User: The target is a type II toxin-antitoxin system VapC family toxin from a Euryarchaeota archaeon.

Target sequence: MKTFDSWAWIEYLKGSKAGAIVRAMVESDEVLSTPAVCLAEIKGKYLSEGRDPEDPLRFVKSRTSIIDVDAGVAEEAADLKFDHGLHMVDALVLACARTLAADLVTGDRHFRGIDGVVMLES

Starting minibinder: GEAERARAAEVLRALESLQERGRPSNMEKMVPQSPKAQRVYEKYSAEGGDLAEAQALVIEEIRRILQ

Backbone model:
Amino acid sequence: MKTFDSWAWIEYLKGSKAGAIVRAMVESDEVLSTPAVCLAEIKGKYLSEGRDPEDPLRFVKSRTSIIDVDAGVAEEAADLKFDHGLHMVDALVLACARTLAADLVTGDRHFRGIDGVVMLES
Amino acid sequence: GEAERARAAEVLRALESLQERGRPSNMEKMVPQSPKAQRVYEKYSAEGGDLAEAQALVIEEIRRILQ
């Protein structure tokens, strides 16, 4: 089981080399999740580029379970931020993966060396 | 088939983790990825009652189906 952050999704959507690795997971039978906060990041990127985000967001929501930041996830994110020196959004994303006992798939170097993270190369 | 059974097992692991962490709101987000898990969830969610008890019953039923 994997959790995808916005970095992984953006690479998939643009069809990069790292995106091909994400595509293999998307096209598999694996259970996948996306933190709800990552939908904001994906939409924001499309809007900043003057592009329509509707189809990509619909796909992400149809293929994966969207995981909410509830009070428990938020409290765990604070511990992860403190323990690993993460930015708040990165900590929230990792907490969403941890609450599902899933591995986080990302290429964001801030996650390097953290257990339960599958690092992609750009 | 084997793929559906594998998805049900992954969903079960996620539900067990959510239960241990006390995060009931995300449980219903995971079940649609397994038709077996979703059918169990719908059965118990329609009956109402204590939310924590319903979650434990859903997890136990999925566990039983996979054994």

Model: All structures and binding outcomes here are computed predictions, not measurements.

User: True or false: compared with the starting baseline, the binder edits R21L and K29H change binding very little.

Model: False; predicted binding deteriorates sharply. In the baseline, binder Arg21 and Lys29 form salt bridges with target Glu76 and Asp68, respectively. The candidate has no reliable pose. Losing those charge pairs is a plausible cause, but neither edit can be singled out.

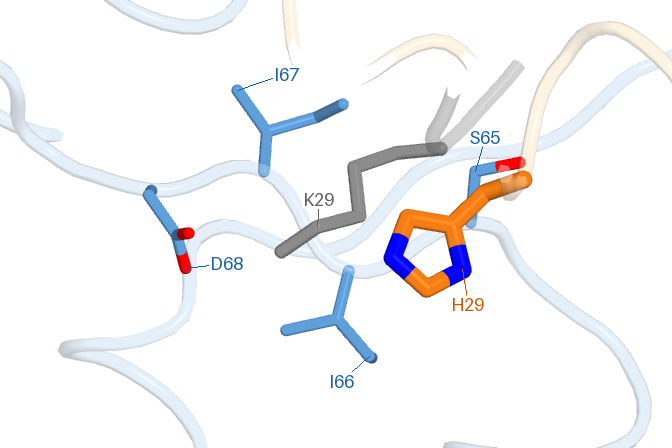
K29H is overlaid on the baseline pose, with the old side chain gray, the new one orange and target Ser65 to Asp68 blue. Only one of the repeated predictions is pictured each time, with dashes for its possible hydrogen bonds; the discussion ignores those that don't recur across predictions.

User: I'm deciding whether to order K29F. Does it bind better or worse than the baseline?

Model: Much worse, by prediction. Binder Lys29, on helix 2, pairs with target Asp68 and hydrogen bonds through its backbone to target Ser65. Phenylalanine cannot replace the charge, which may explain why no convincing complex emerges.

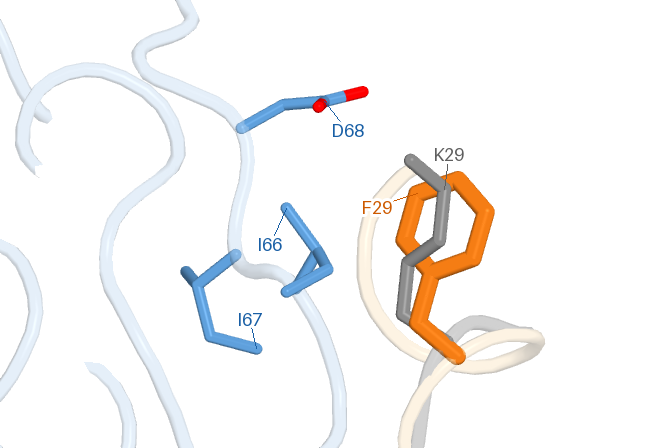
K29F is shown beside target Ile66, Ile67 and Asp68.

User: Would S17I with R23Y be considered affinity-maturing?

Model: No, predicted affinity erodes severely. Binder Ser17 hydrogen bonds to the backbone of target Thr99, while Arg23, in the binder's loop, forms salt bridges with target Asp70 and Glu76. The candidate cannot be placed reliably; losing the serine hydroxyl, the charge or both could be responsible.

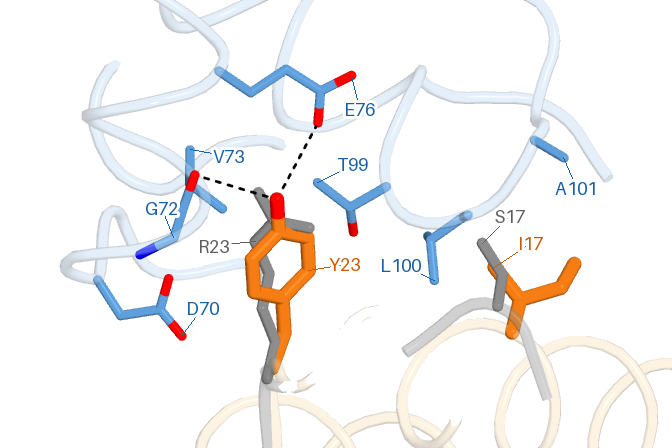
R23Y and S17I appear with target Asp70, Glu76, Thr99 and Leu100.

User: True or false: E10I with A14D changes binding very little.

Model: False; modelled binding falls steeply. On binder helix 1, Glu10 hydrogen bonds to the backbones of target Met1 and Val31, and Ala14 rests against that methionine. No dependable pose results. Isoleucine's side chain cannot make those bonds, and aspartate brings charge to a nonpolar contact, so either may hurt.

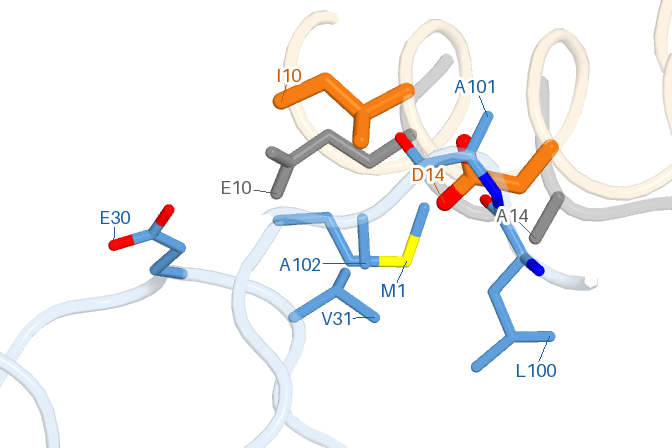
E10I and A14D are overlaid on the baseline pose near target Met1, Glu30, Val31 and Leu100.

User: If I order E10Q with L18S, should I expect better or worse binding?

Model: Better; predicted binding improves. Binder Gln10 keeps the bonds to the target's Met1 and Val31 backbones without holding a negative charge near target Glu30. Binder Ser18 gives up leucine's packing against target Thr99 and Leu100, but makes a backbone-to-backbone bond with Thr99. Binder Ser17 gains a bond to target Ala101, while binder Asn26 trades its bond to target Asp68 for contact with Leu100.

Relief of charge repulsion is a likely contributor, though the edits are not separated. Both carry forward into the new baseline.

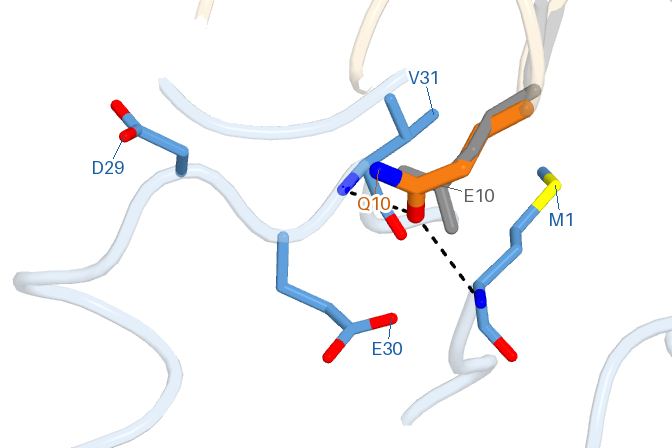
E10Q is shown with target Met1, Asp29, Glu30 and Val31.

User: Would N26Q count as affinity-maturing?

Model: Yes, it is predicted to mature affinity. On binder helix 2, Asn26 lies against target Leu100, whereas Gln26 hydrogen bonds to target Asp70 and the Asp68 backbone. The extra methylene probably lets the amide reach both. Binder Met30 also gains contact with target Ile67, and binder Ser17 a bond to the target's Arg98 backbone. This candidate becomes the baseline.

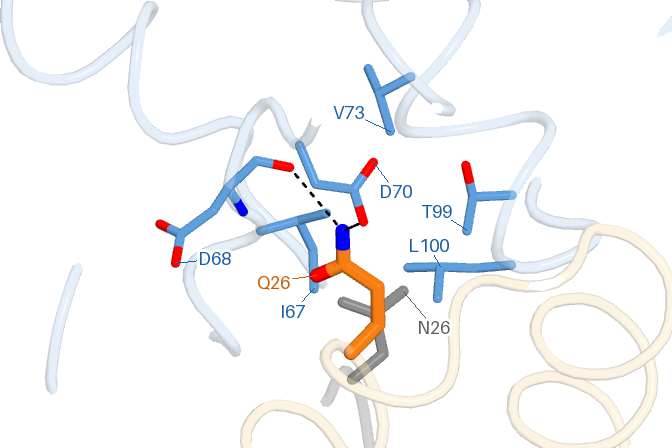
N26Q appears among target Ile67, Asp68, Asp70 and Leu100.

User: True or false: S17P makes little difference to binding.

Model: False; computed binding deteriorates greatly. Binder Ser17 now bonds to the backbones of target Arg98, Thr99 and Ala101. Proline removes the hydroxyl and may distort helix 1, either of which could explain the lack of a credible pose.

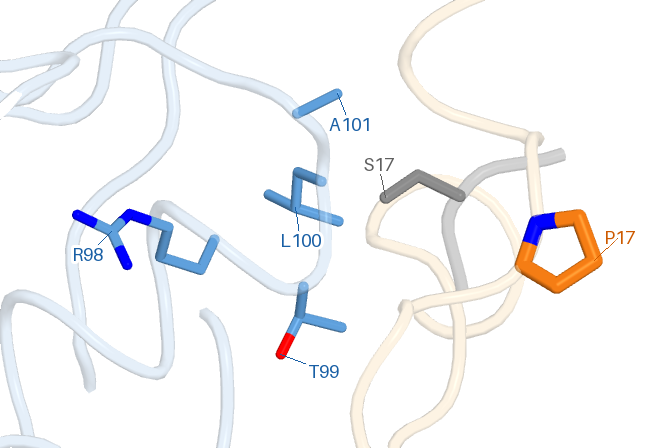
S17P is overlaid on the baseline pose beside target Arg98 to Ala101.

User: I'm considering ordering S18I. Is it better or worse than the baseline?

Model: Better; modelled binding improves. Binder Ile18 retains the backbone bond with target Thr99 and adds packing against target Leu100, although binder Met30 loses contact with target Met1. Restoring a hydrophobic partner for Leu100 likely explains the gain. The edit joins the baseline.

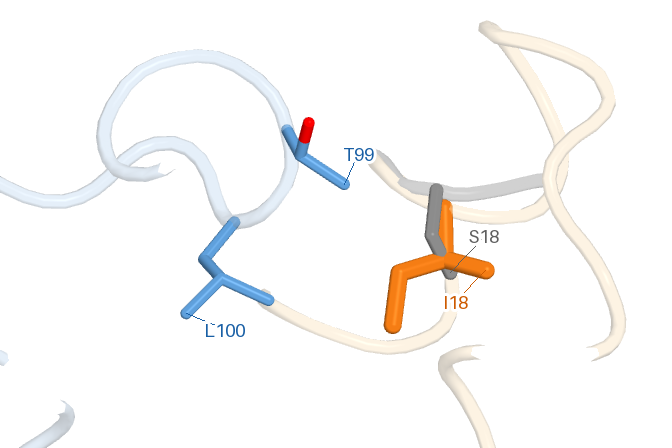
S18I is shown with target Thr99 and Leu100.

User: Is R7E an affinity-maturing edit?

Model: No, it erodes predicted affinity. Arg7, early in binder helix 1, forms a salt bridge with target Asp29. Glutamate still touches target Val31 but loses that bridge, suggesting that the positive charge is useful here. The baseline keeps Arg7.

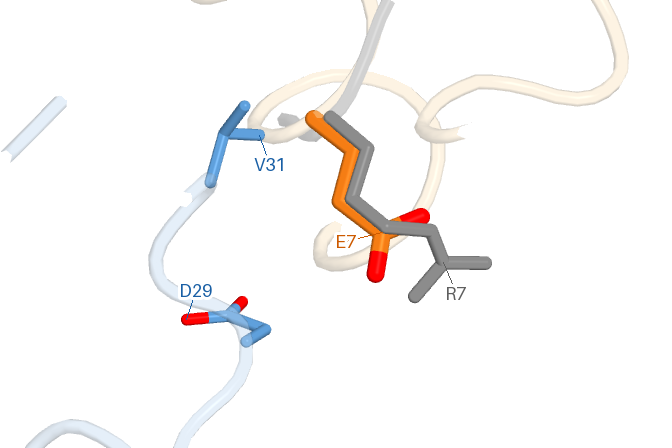
R7E appears beside target Asp29 and Val31.

User: True or false: A14H leaves binding about the same.

Model: False; predicted binding is far weaker. Binder Ala14 fits against target Met1 and Leu100. Histidine keeps the Met1 contact and bonds to the Leu100 backbone, but the binder loses Arg7's salt bridge, Gln10's bond to target Met1 and Ser17's bond to target Arg98. The larger ring seems to unsettle its neighbours.

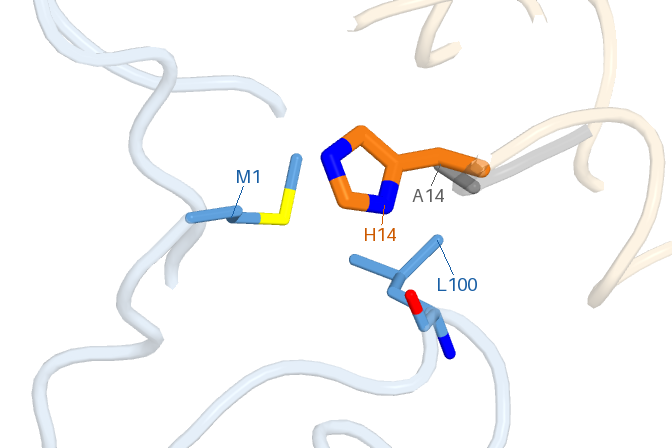
A14H is shown with target Met1 and Leu100.

User: Before I order S17M, does it look better or worse than the baseline?

Model: Worse; computed binding drops sharply. Methionine lies against target Leu100 and Ala101 but makes none of serine's hydrogen bonds to the target backbone. Binder Gln10, Ala14 and Met30 lose contacts too. Nonpolar bulk appears to be a poor substitute for a small hydroxyl here.

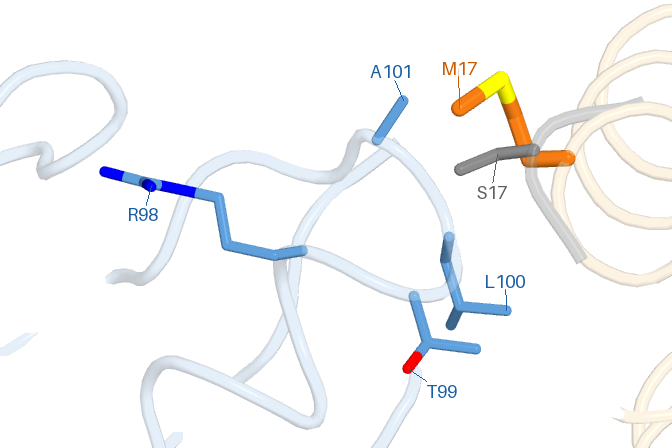
S17M appears beside target Arg98 to Ala101.

User: Would Q26L mature affinity?

Model: No, expected affinity declines. Binder Gln26 bonds to target Asp68 and Asp70, while leucine only grazes target Thr99. Binder Ser17 also loses its bonds to target Arg98 and Ala101. This acidic target loop seems to favor a hydrogen bond donor, and Gln26 stays.

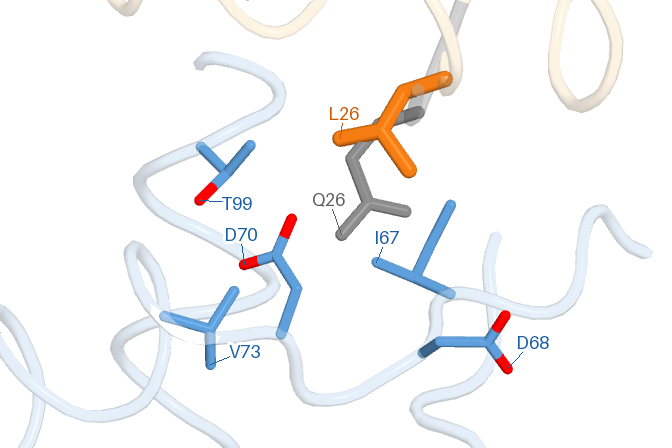
Q26L is shown among target Asp68, Asp70 and Thr99.

User: True or false: K29E hardly changes binding.

Model: False; modelled binding deteriorates severely, with no trustworthy pose. The edit replaces the binder's positive partner for target Asp68 with a like charge. Together with K29F, this suggests that the salt bridge matters, and repulsion may add to the cost.

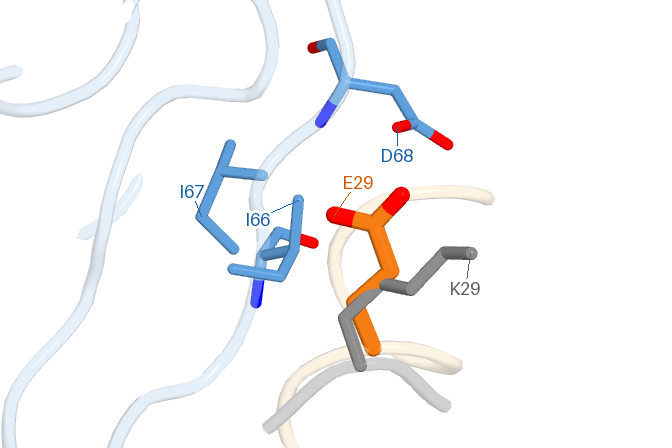
K29E is overlaid on the baseline pose near target Ile66, Ile67 and Asp68.

User: I might order M30E. Does it bind better or worse?

Model: Far worse, according to the prediction. Met30, on binder helix 2, nestles against target Ser65, Ile67 and Leu100. The candidate's placement is uncertain, but burying a carboxylate in that largely hydrophobic patch would probably be costly.

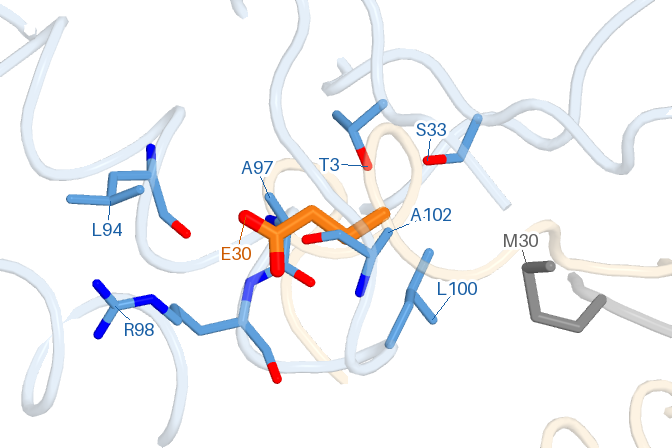
M30E is overlaid on the baseline pose, with target Leu94, Ala97, Arg98 and Leu100 among the residues drawn.

User: Would V11L with S17T be affinity-maturing?

Model: No, predicted affinity falls a long way. Binder position 11 stays marginal, with valine brushing target Val31 and leucine brushing Met1 as well. Binder Thr17 touches target Leu100 and Ala101 but loses serine's hydrogen bonds despite keeping a hydroxyl. Its extra methyl may spoil the geometry, though V11L could share the blame.

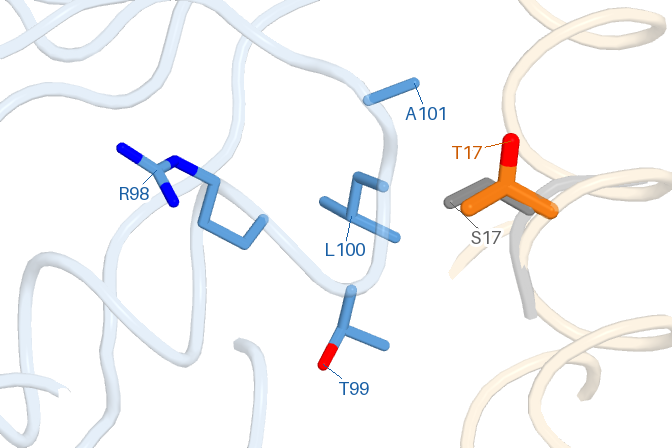
S17T is shown beside target Arg98 to Ala101.

User: True or false: A14L with R21E changes binding very little.

Model: False; computed binding drops greatly, leaving no reliable pose. Leucine may crowd the spot where binder Ala14 meets target Met1 and Leu100, and binder Glu21 reverses the charge that pairs with target Glu76. Their separate effects are unknown.

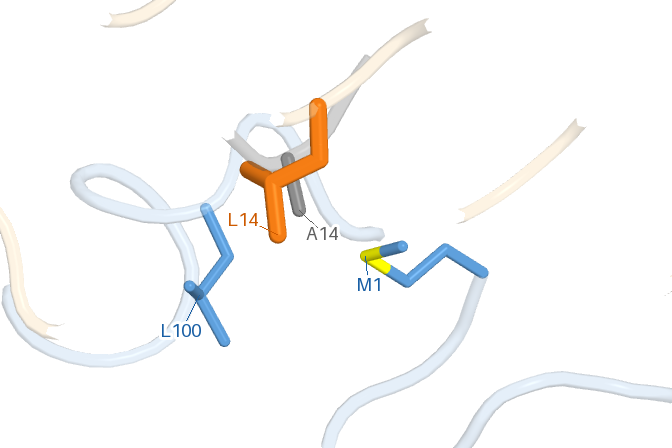
A14L appears with target Met1 and Leu100.

User: Which design comes out best, and what does this target want from a binder?

Model: The best is the baseline carrying E10Q, N26Q and, by way of serine, L18I. It has a confidently modelled interface and is predicted to bind far better than the start.

Final sequence: GEAERARAAQVLRALESIQERGRPSQMEKMVPQSPKAQRVYEKYSAEGGDLAEAQALVIEEIRRILQ

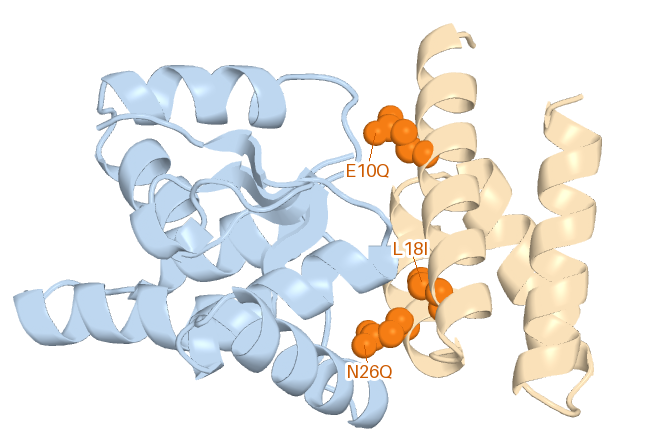
The final complex shows the target in pale blue and the binder in pale orange, with side chains that differ from the start as orange spheres.

The predictions favor positive binder residues opposite the target's acids: Arg7 at Asp29, Arg21 and Arg23 at Glu76, and Lys29 at Asp68. The evidence is most direct for Arg7 and Lys29, since the others are edited only in combination. Neutral amides suit binder position 10, by the target's Met1 and Val31 backbones, and position 26, where glutamine reaches target Asp68 and Asp70.

Around target Leu100, the predictions favor hydrophobic packing from binder Ile18 and Met30, a small Ala14, and Ser17 bonding to the target backbone. They argue against reversing the binder's positive charges, adding bulk at 14, replacing Ser17, making 26 nonpolar or putting an acid at 30.